# Side-chain changes in a minibinder against a DUF3467 domain-containing protein

The target was a DUF3467 domain-containing protein from Chloroflexota.

Target sequence: MSEPTKPPAPAAAPRPIPLELPGTLEPVYSNLALIAHSPAEIVVDFARMLPGMPKARVVSRVILTPLCAKALLRALGENIAKFEKQFGEIHVPEGPSLAEQLFGKPTGDTPTDTPKEG

Starting binder sequence: SKFNIFASLVINLFEFLLDVLKEKNPGDEKFFKKQFKILKETRKEIGKDRDLVRRRLKKVADDIDKFLEENGSSLVLSSSDFLPYFN

In silico complex, binder last:
């Protein structure tokens, strides 16, 4: 058999994906995220809202396959567990809903201890 | 006042959330128009009627919560960065 001067050109073999850390990777601050999905992807919009700024803005949109998102969730959970073992439990104000996180009570009733306003 | 600042921040947050959700859900224009109208009118009442502002913002929050649940979306909010009474 004659020798090919080069390997078969149409191989489905992908090139290795180069992995590079840019010399000045700029971190972004995020204090909220919106997560949505379709059958093909999970989209995480990381956003920032600061006191004194007129508008919140999306600072990063990350698109993940469902598999990658699930793997990320698992890895993040494991890393947080290690963090908590070393540094103590993270105490987050939790509520099942946006309304509870912002207002602290179900609709309609006057809260007993609302901070006073001028 | 602290409440007036809080109310403005909440309105800004809700307008942002509604803009992002509208981008992801173009078929729900009626819902978004209603919420934006409530927020626009509520902003005019800041400093005038605290109970009305609180009630309207609570209603918009409840409507957004329901929308998120019904449309397969989730919100992660680090609320401690906004205002102390939230804690």
């Amino acid at each position: 058999m004659s020798e090919p001067t080069k390997p078969p050109a149409p191989a489905a073999a992908p090139r290795p994906i180069p992995l590079e850390l840019p010399g000045t990777l700029e971190p972004v601050y995020s204090n909220l995220a919106l997560i949505a999905h379709s059958p093909a992807e999970i989209v995480v919009d990381f956003a920032r809202m600061l006191p004194g700024m007129p508008k919140a803005r999306v600072v990063s949109r990350v698109i993940l396959t469902p598999l990658c998102a699930k793997a990320l969730l698992r890895a993040l959970g494991e890393n947080i567990a290690k963090f908590e073992k070393q540094f103590g439990e993270i105490h987050v104000p939790e509520g099942p809903s946006l309304a509870e996180q912002l207002f602290g009570k179900p609709t309609g009733d006057t809260p007993t201890d609302t901070p006073k306003e001028g | 006042s602290k409440f007036n600042i809080f109310a403005s921040l909440v309105i800004n947050l809700f307008e942002f959330l509604l803009d992002v959700l509208k981008e992801k859900n173009p078929g729900d224009e009626k819902f978004f128009k209603k919420q934006f109208k409530i927020l626009k009118e509520t902003r005019k009442e800041i400093g005038k009627d605290r109970d009305l502002v609180r009630r309207r913002l609570k209603k918009v929050a409840d409507d957004i919560d329901k929308f998120l649940e019904e449309n397969g979306s989730s919100l992660v909010l680090s609320s401690s960065d906004f205002l102390p009474y939230f804690n």

All structures and binding outcomes described here were predicted by computation, and none was measured.

## The binder's strand and C-terminal region

Trial 1 introduced D65L+S74G, and against the starting design, the first incumbent, the variant lost on predicted affinity. D65, in binder helix 3, had hydrogen-bonded to the backbone of target L98 and A99, while S74, in the binder's strand, had paired its backbone with target I35. The variant could not be placed reliably on the target. A leucine side chain cannot form hydrogen bonds and glycine tends to loosen strands, so either change, or both, may have been responsible.

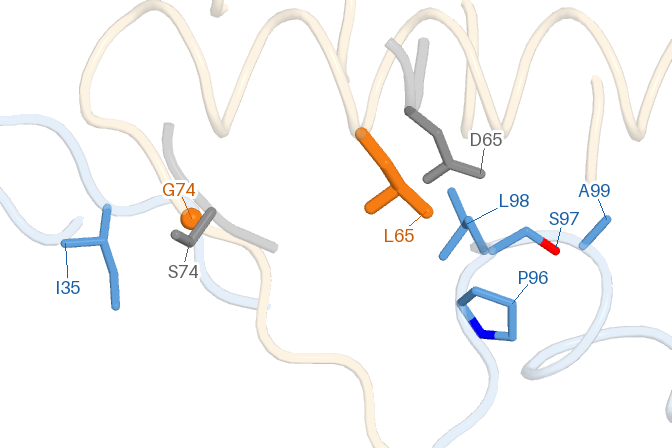
D65L+S74G with target I35, S97, L98 and A99; in the close-ups, old side chains are gray, new ones orange and target residues blue. Only one of the repeated predictions is pictured each time, with dashes for its possible hydrogen bonds; the description keeps to bonds found in a majority of the models.

In trial 2, the S79P variant was expected to bind on par with the incumbent. In binder helix 4, serine had only grazed target P93, whereas proline rested against it, and binder Y85 gained contact with target P51. These additions apparently counted for little, and as after every tie, the incumbent was retained.

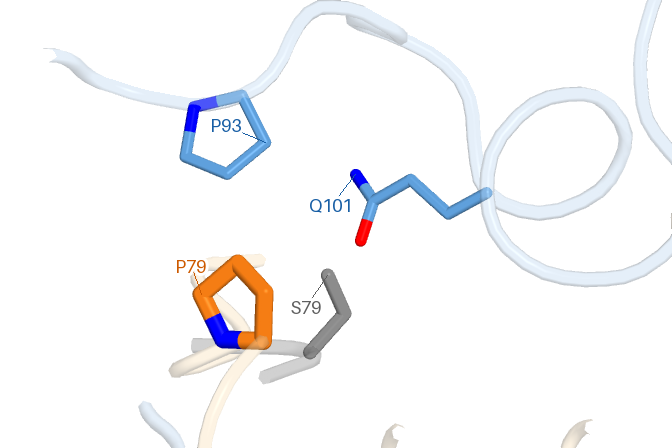
S79P with target P93 and Q101.

The predicted effect of F86W in trial 3 was neutral. Phenylalanine, in the binder's terminal loop, had lain against target Q101 and L102. Tryptophan merely brushed L102, while binder L77 picked up Q101. The larger ring thus made no fuller contact with the target's helix.

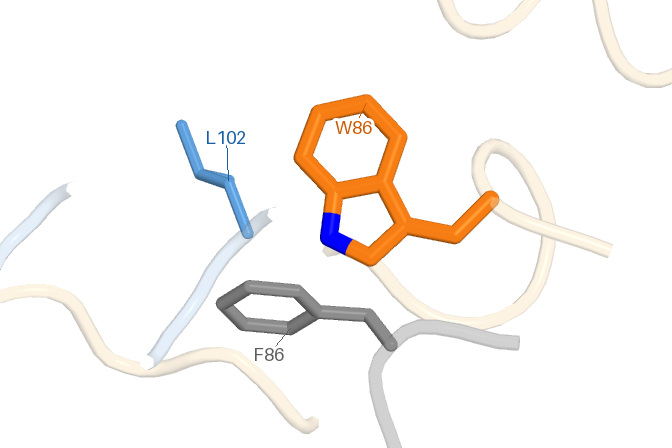
F86W with target L102, the old binder superposed on the new pose.

In trial 4, D81R tied with the incumbent on computed affinity. The aspartate in binder helix 4 had touched target N31, but arginine found no stable partner. Binder N12, L77 and L83 gained contacts with target P54, Q101 and L102, respectively, while binder F6 lost target F103. The gains and losses may have offset one another.

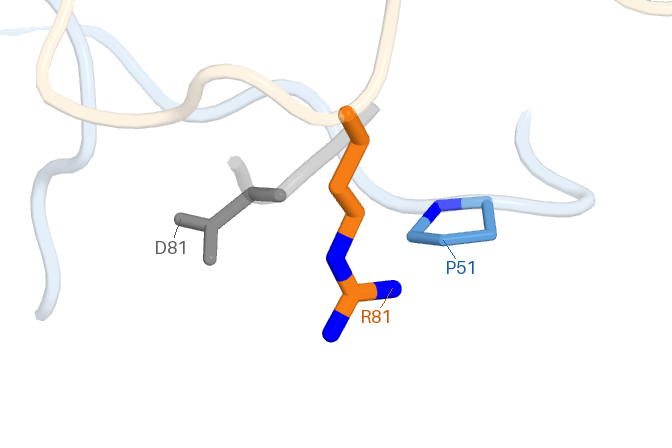
D81R with target P51, the old binder superposed on the new pose.

## The contact faces of binder helices 1 and 4

The F16Y variant of trial 5 was expected to bind more weakly than the incumbent and was discarded. F16, in binder helix 1, had nestled among target L32, A47, A56, R57 and V58, and with tyrosine no dependable binding mode emerged. Tyrosine differs only by a hydroxyl, so this largely nonpolar pocket probably lacked either the room or a hydrogen-bond partner for it.

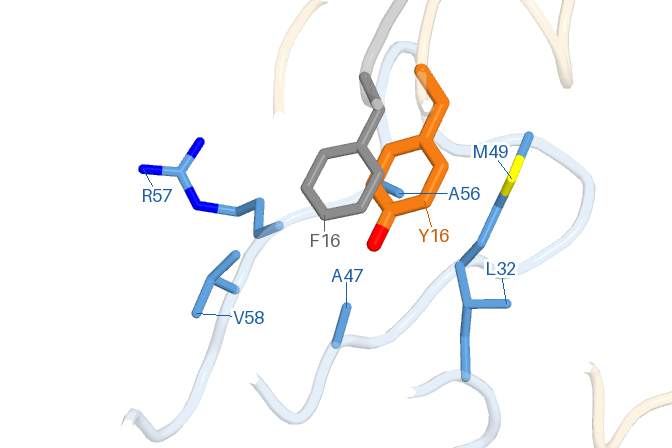
F16Y with target L32, A47, M49, A56, R57 and V58.

In trial 6, the modelled effect of D81M on binding was an improvement. Where aspartate had met target N31, methionine lay against target M49, which binder L9, L13 and F82 also contacted in the starting design. Extending this hydrophobic cluster plausibly explained the gain, since removing the negative charge with arginine had not helped. D81M was carried forward.

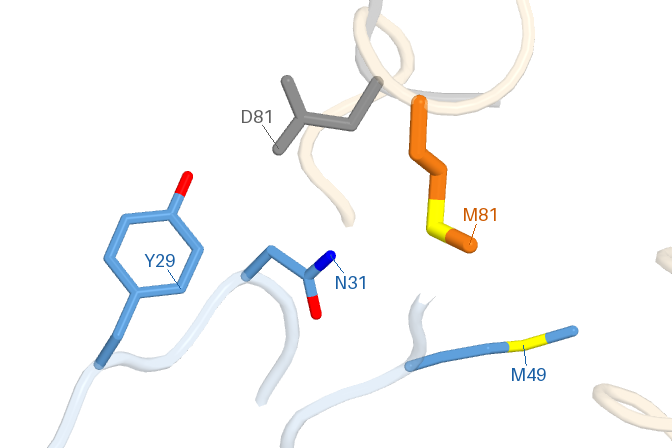
D81M with target Y29, N31 and M49.

Against this new incumbent, L9M tied on predicted affinity in trial 7. Leucine and methionine both reached from binder helix 1 to target M49 and P51, consistent with one nonpolar side chain standing in for another of similar size.

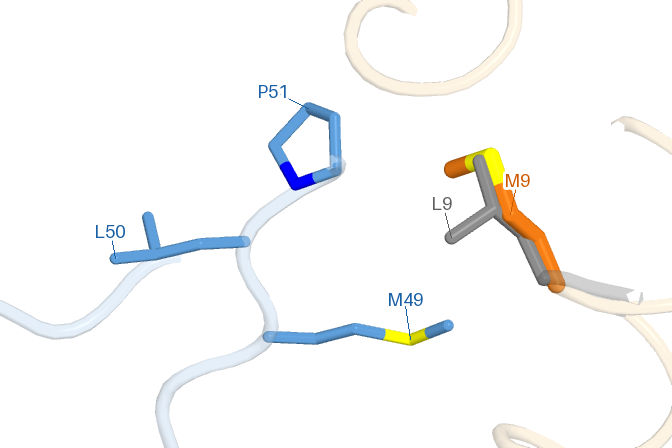
L9M with target M49, L50 and P51.

In trial 8, the V10A variant was predicted to bind about as well as the incumbent. Valine in binder helix 1 had touched target L102, and the shorter alanine kept no consistent contact. The loss may have been tolerable because other binder residues, such as F14, also covered that leucine.

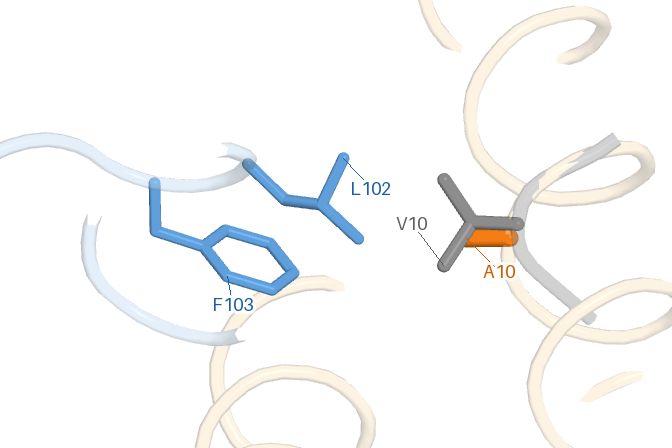
V10A with target L102 and F103.

Trial 9 combined F6L+M81R, and the computed effect was a reduction in binding. Binder F6 had engaged target L102 and F103, and binder M81 had engaged target M49, but neither replacement held a lasting contact. Binder V10 also lost target L102. A new hydrogen bond from binder S78 to the backbone of target N31 and a contact between binder F86 and target F103 did not compensate. Lost hydrophobic packing was the likely cause, although the cost could not be divided between the changes. Neither was kept.

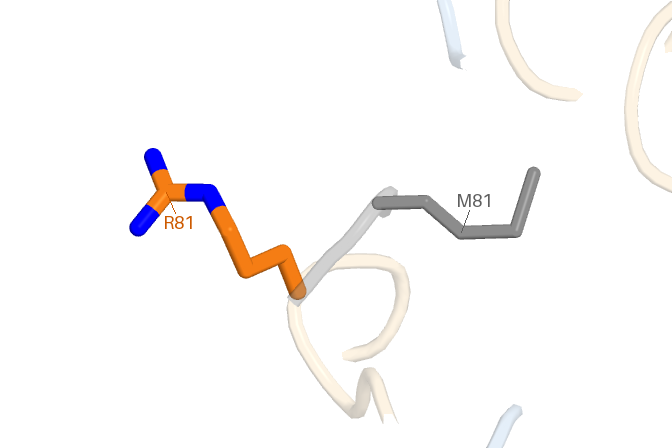
M81R, the old binder superposed on the new pose, with no target residue near enough to be drawn.

In trial 10, V20L won against the incumbent on predicted affinity. Valine in binder helix 1 had reached only target L34, whereas leucine also extended to target D45 and V58. The longer side chain probably filled the space above the target's strands more completely, and leucine's greater preference for helices may have contributed. V20L joined D81M in the incumbent.

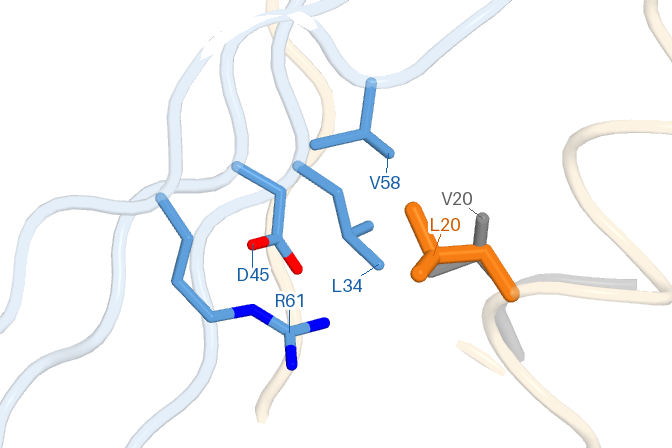
V20L with target L34, D45, V58 and R61.

## Binder helix 3 and the adjoining loop

The D62E variant of trial 11 was expected to match the incumbent in binding. Aspartate and glutamate alike only skimmed target A99 from binder helix 3, so the added length altered neither the charge nor the contact.

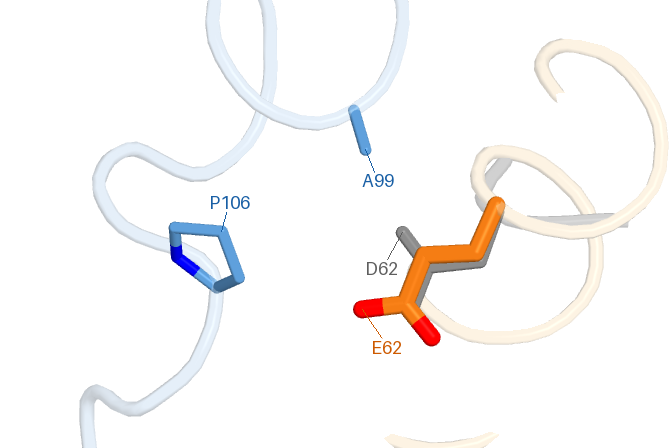
D62E with target A99 and P106.

In trial 12, the effect of A61Q was a large reduction in predicted binding, and the change was rejected. Alanine in binder helix 3 had sat against target A99 and F103, while glutamine met L98 and A99. Around it, binder K58 lost target F103, and binder I64 and D65 both lost their packing against target L98. The small alanine had presumably let the two helices approach closely, and glutamine disturbed that fit.

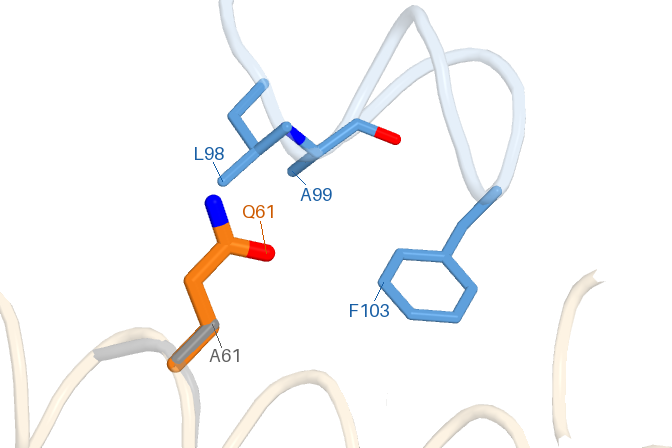
A61Q with target L98, A99 and F103, the old binder superposed on the new pose.

In trial 13, S73Y beat the incumbent on computed affinity. Serine, in the loop before the binder's strand, had made only glancing contact with target L34, I35 and A36, whereas tyrosine settled onto L34 and A36. Covering this nonpolar surface with a ring seemingly outweighed the loss of a hydrogen bond between the backbone of binder G72 and target H37. S73Y was carried forward.

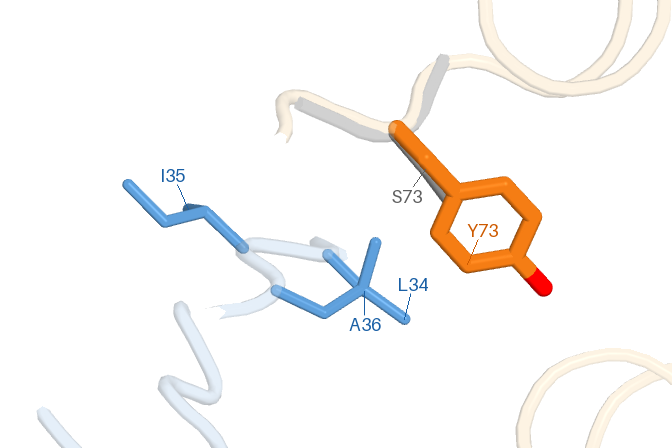
S73Y with target L34, I35 and A36.

## Around target N31, M49 and L102

The L77I+M81I variant of trial 14 was predicted to bind comparably to the incumbent. In the binder's strand, L77 had pressed against target L32, but isoleucine lay only loosely near N31, L32, L98 and Q101. Binder I81 kept target M49 and added N31 and P51. Binder F6 also gained target L102, and binder S78 gained target N31. Looser packing at one position may have cancelled gains elsewhere, or both changes may have been neutral.

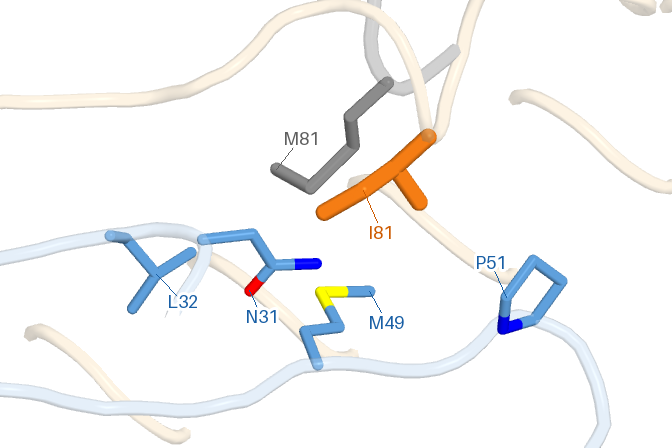
M81I with target N31, L32, M49 and P51.

Trial 15 repeated L9M on the current incumbent, and its modelled effect on binding was again neutral. Both side chains contacted target M49, supporting the view that they were interchangeable here.

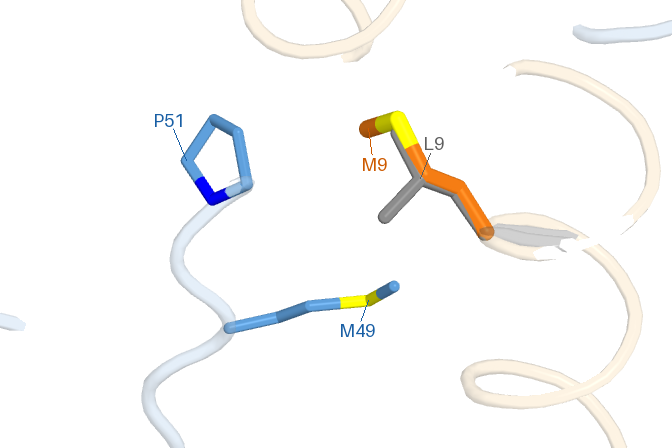
L9M with target M49 and P51.

In trial 16, S78D+F86R won against the incumbent on predicted affinity. Just past the binder's strand, S78 had by then been only marginally in touch with target N31; aspartate lay against it and formed the backbone-to-backbone hydrogen bond also seen in the starting design. Binder F86 no longer had a stable partner, whereas arginine contacted target L102 and hydrogen-bonded to the backbone of Q101 and L102. Arginine's long, hydrogen-donating side chain suits the exposed carbonyls near a helix end, but neither change was tested alone, so the gain belonged to the pair. Both were kept.

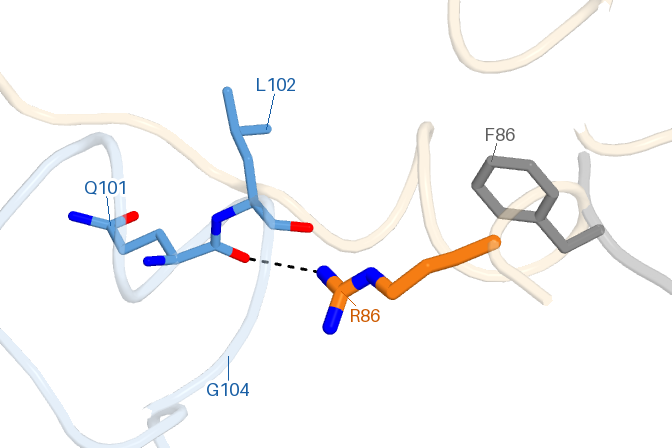
F86R with target Q101, L102 and G104, the old binder superposed on the new pose.

In trial 17, the M81L variant was expected to bind on par with the incumbent. Leucine preserved methionine's contacts with target M49 and P51, suggesting that this binder position called for an aliphatic side chain rather than methionine specifically.

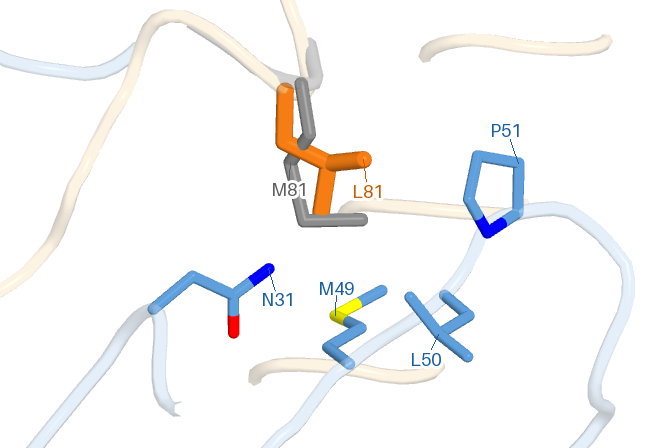
M81L with target N31, M49, L50 and P51.

## The middle of binder helix 1

The computed effect of F14D on binding in trial 18 was neutral. Phenylalanine had covered target L98 and L102, while aspartate scarcely reached L98, and binder A61 gained contact with that residue. Exchanging an interfacial ring for a charge would ordinarily be costly, and the contacts did not explain why it was tolerated.

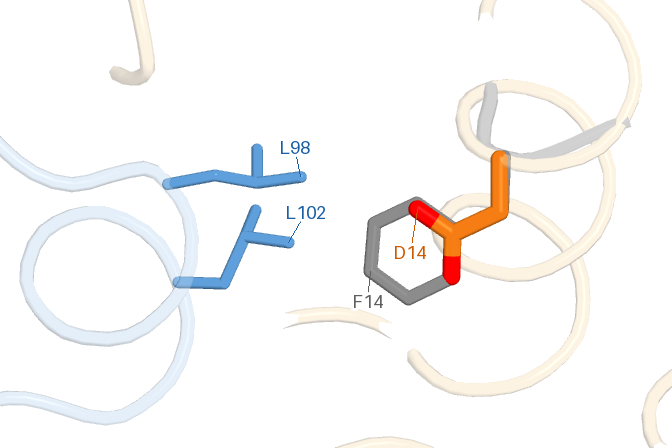
F14D with target L98 and L102.

In trial 19, L20E tied with the incumbent on predicted affinity. Glutamate kept leucine's contact with target L34, lost V58 and brought its charge close to the likewise negative target D45. These contacts alone did not account for the tie. Glutamate and leucine are both longer and more helix-favoring than valine, so those properties may have mattered more than hydrophobicity.

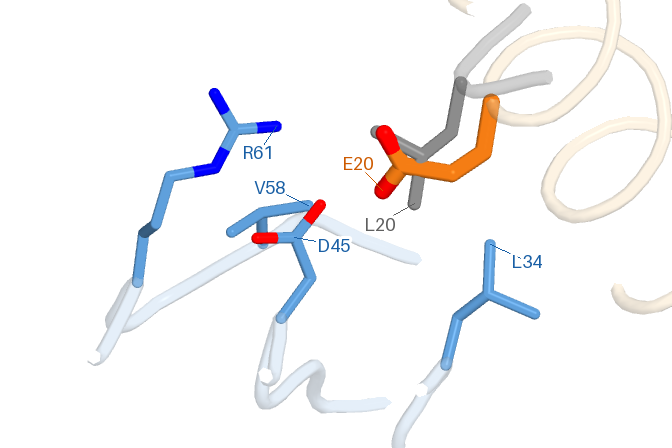
L20E with target L34, D45, V58 and R61.

## The interface as a whole

The best design overall was that of trial 16, which carried V20L+S73Y+S78D+D81M+F86R and was predicted to bind far better than the start.

Final binder sequence: SKFNIFASLVINLFEFLLDLLKEKNPGDEKFFKKQFKILKETRKEIGKDRDLVRRRLKKVADDIDKFLEENGYSLVLDSSMFLPYRN

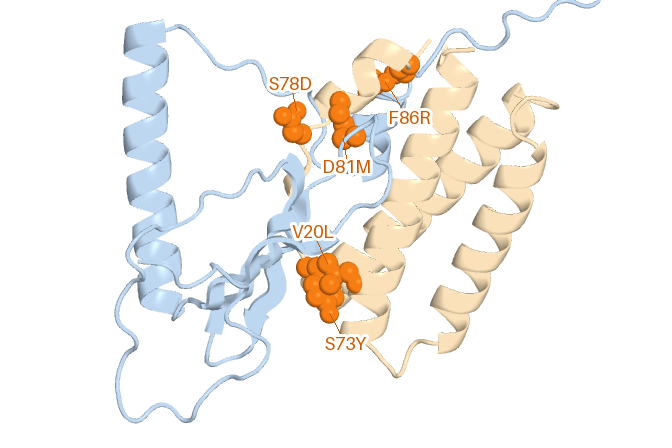
The final complex, with the target in pale blue, the binder in pale orange and side chains that differ from the start as orange spheres.

The predictions favored a binder that paired its backbone, through positions 74, 76 and 78, with target I35, A33 and N31, and that covered the surrounding nonpolar surfaces. Over the target's strands, they favored phenylalanine at binder position 16, a longer side chain than valine at 20, such as leucine, and tyrosine at 73. Around target M49, methionine or leucine served at binder positions 9 and 81. Against the target helix spanning L98 to F103, the preferred design kept a small alanine at binder position 61, a hydrogen-bonding aspartate at 65 and phenylalanine at 6. Arginine at 86 was favored together with aspartate at 78.

The predictions argued most strongly against the bulk of glutamine at binder position 61, and also against a ring hydroxyl at 16 and the pairs D65L+S74G and F6L+M81R. They were indifferent to the changes tried at binder positions 10, 14, 62 and 79, and gaining or losing a contact did not by itself shift predicted binding.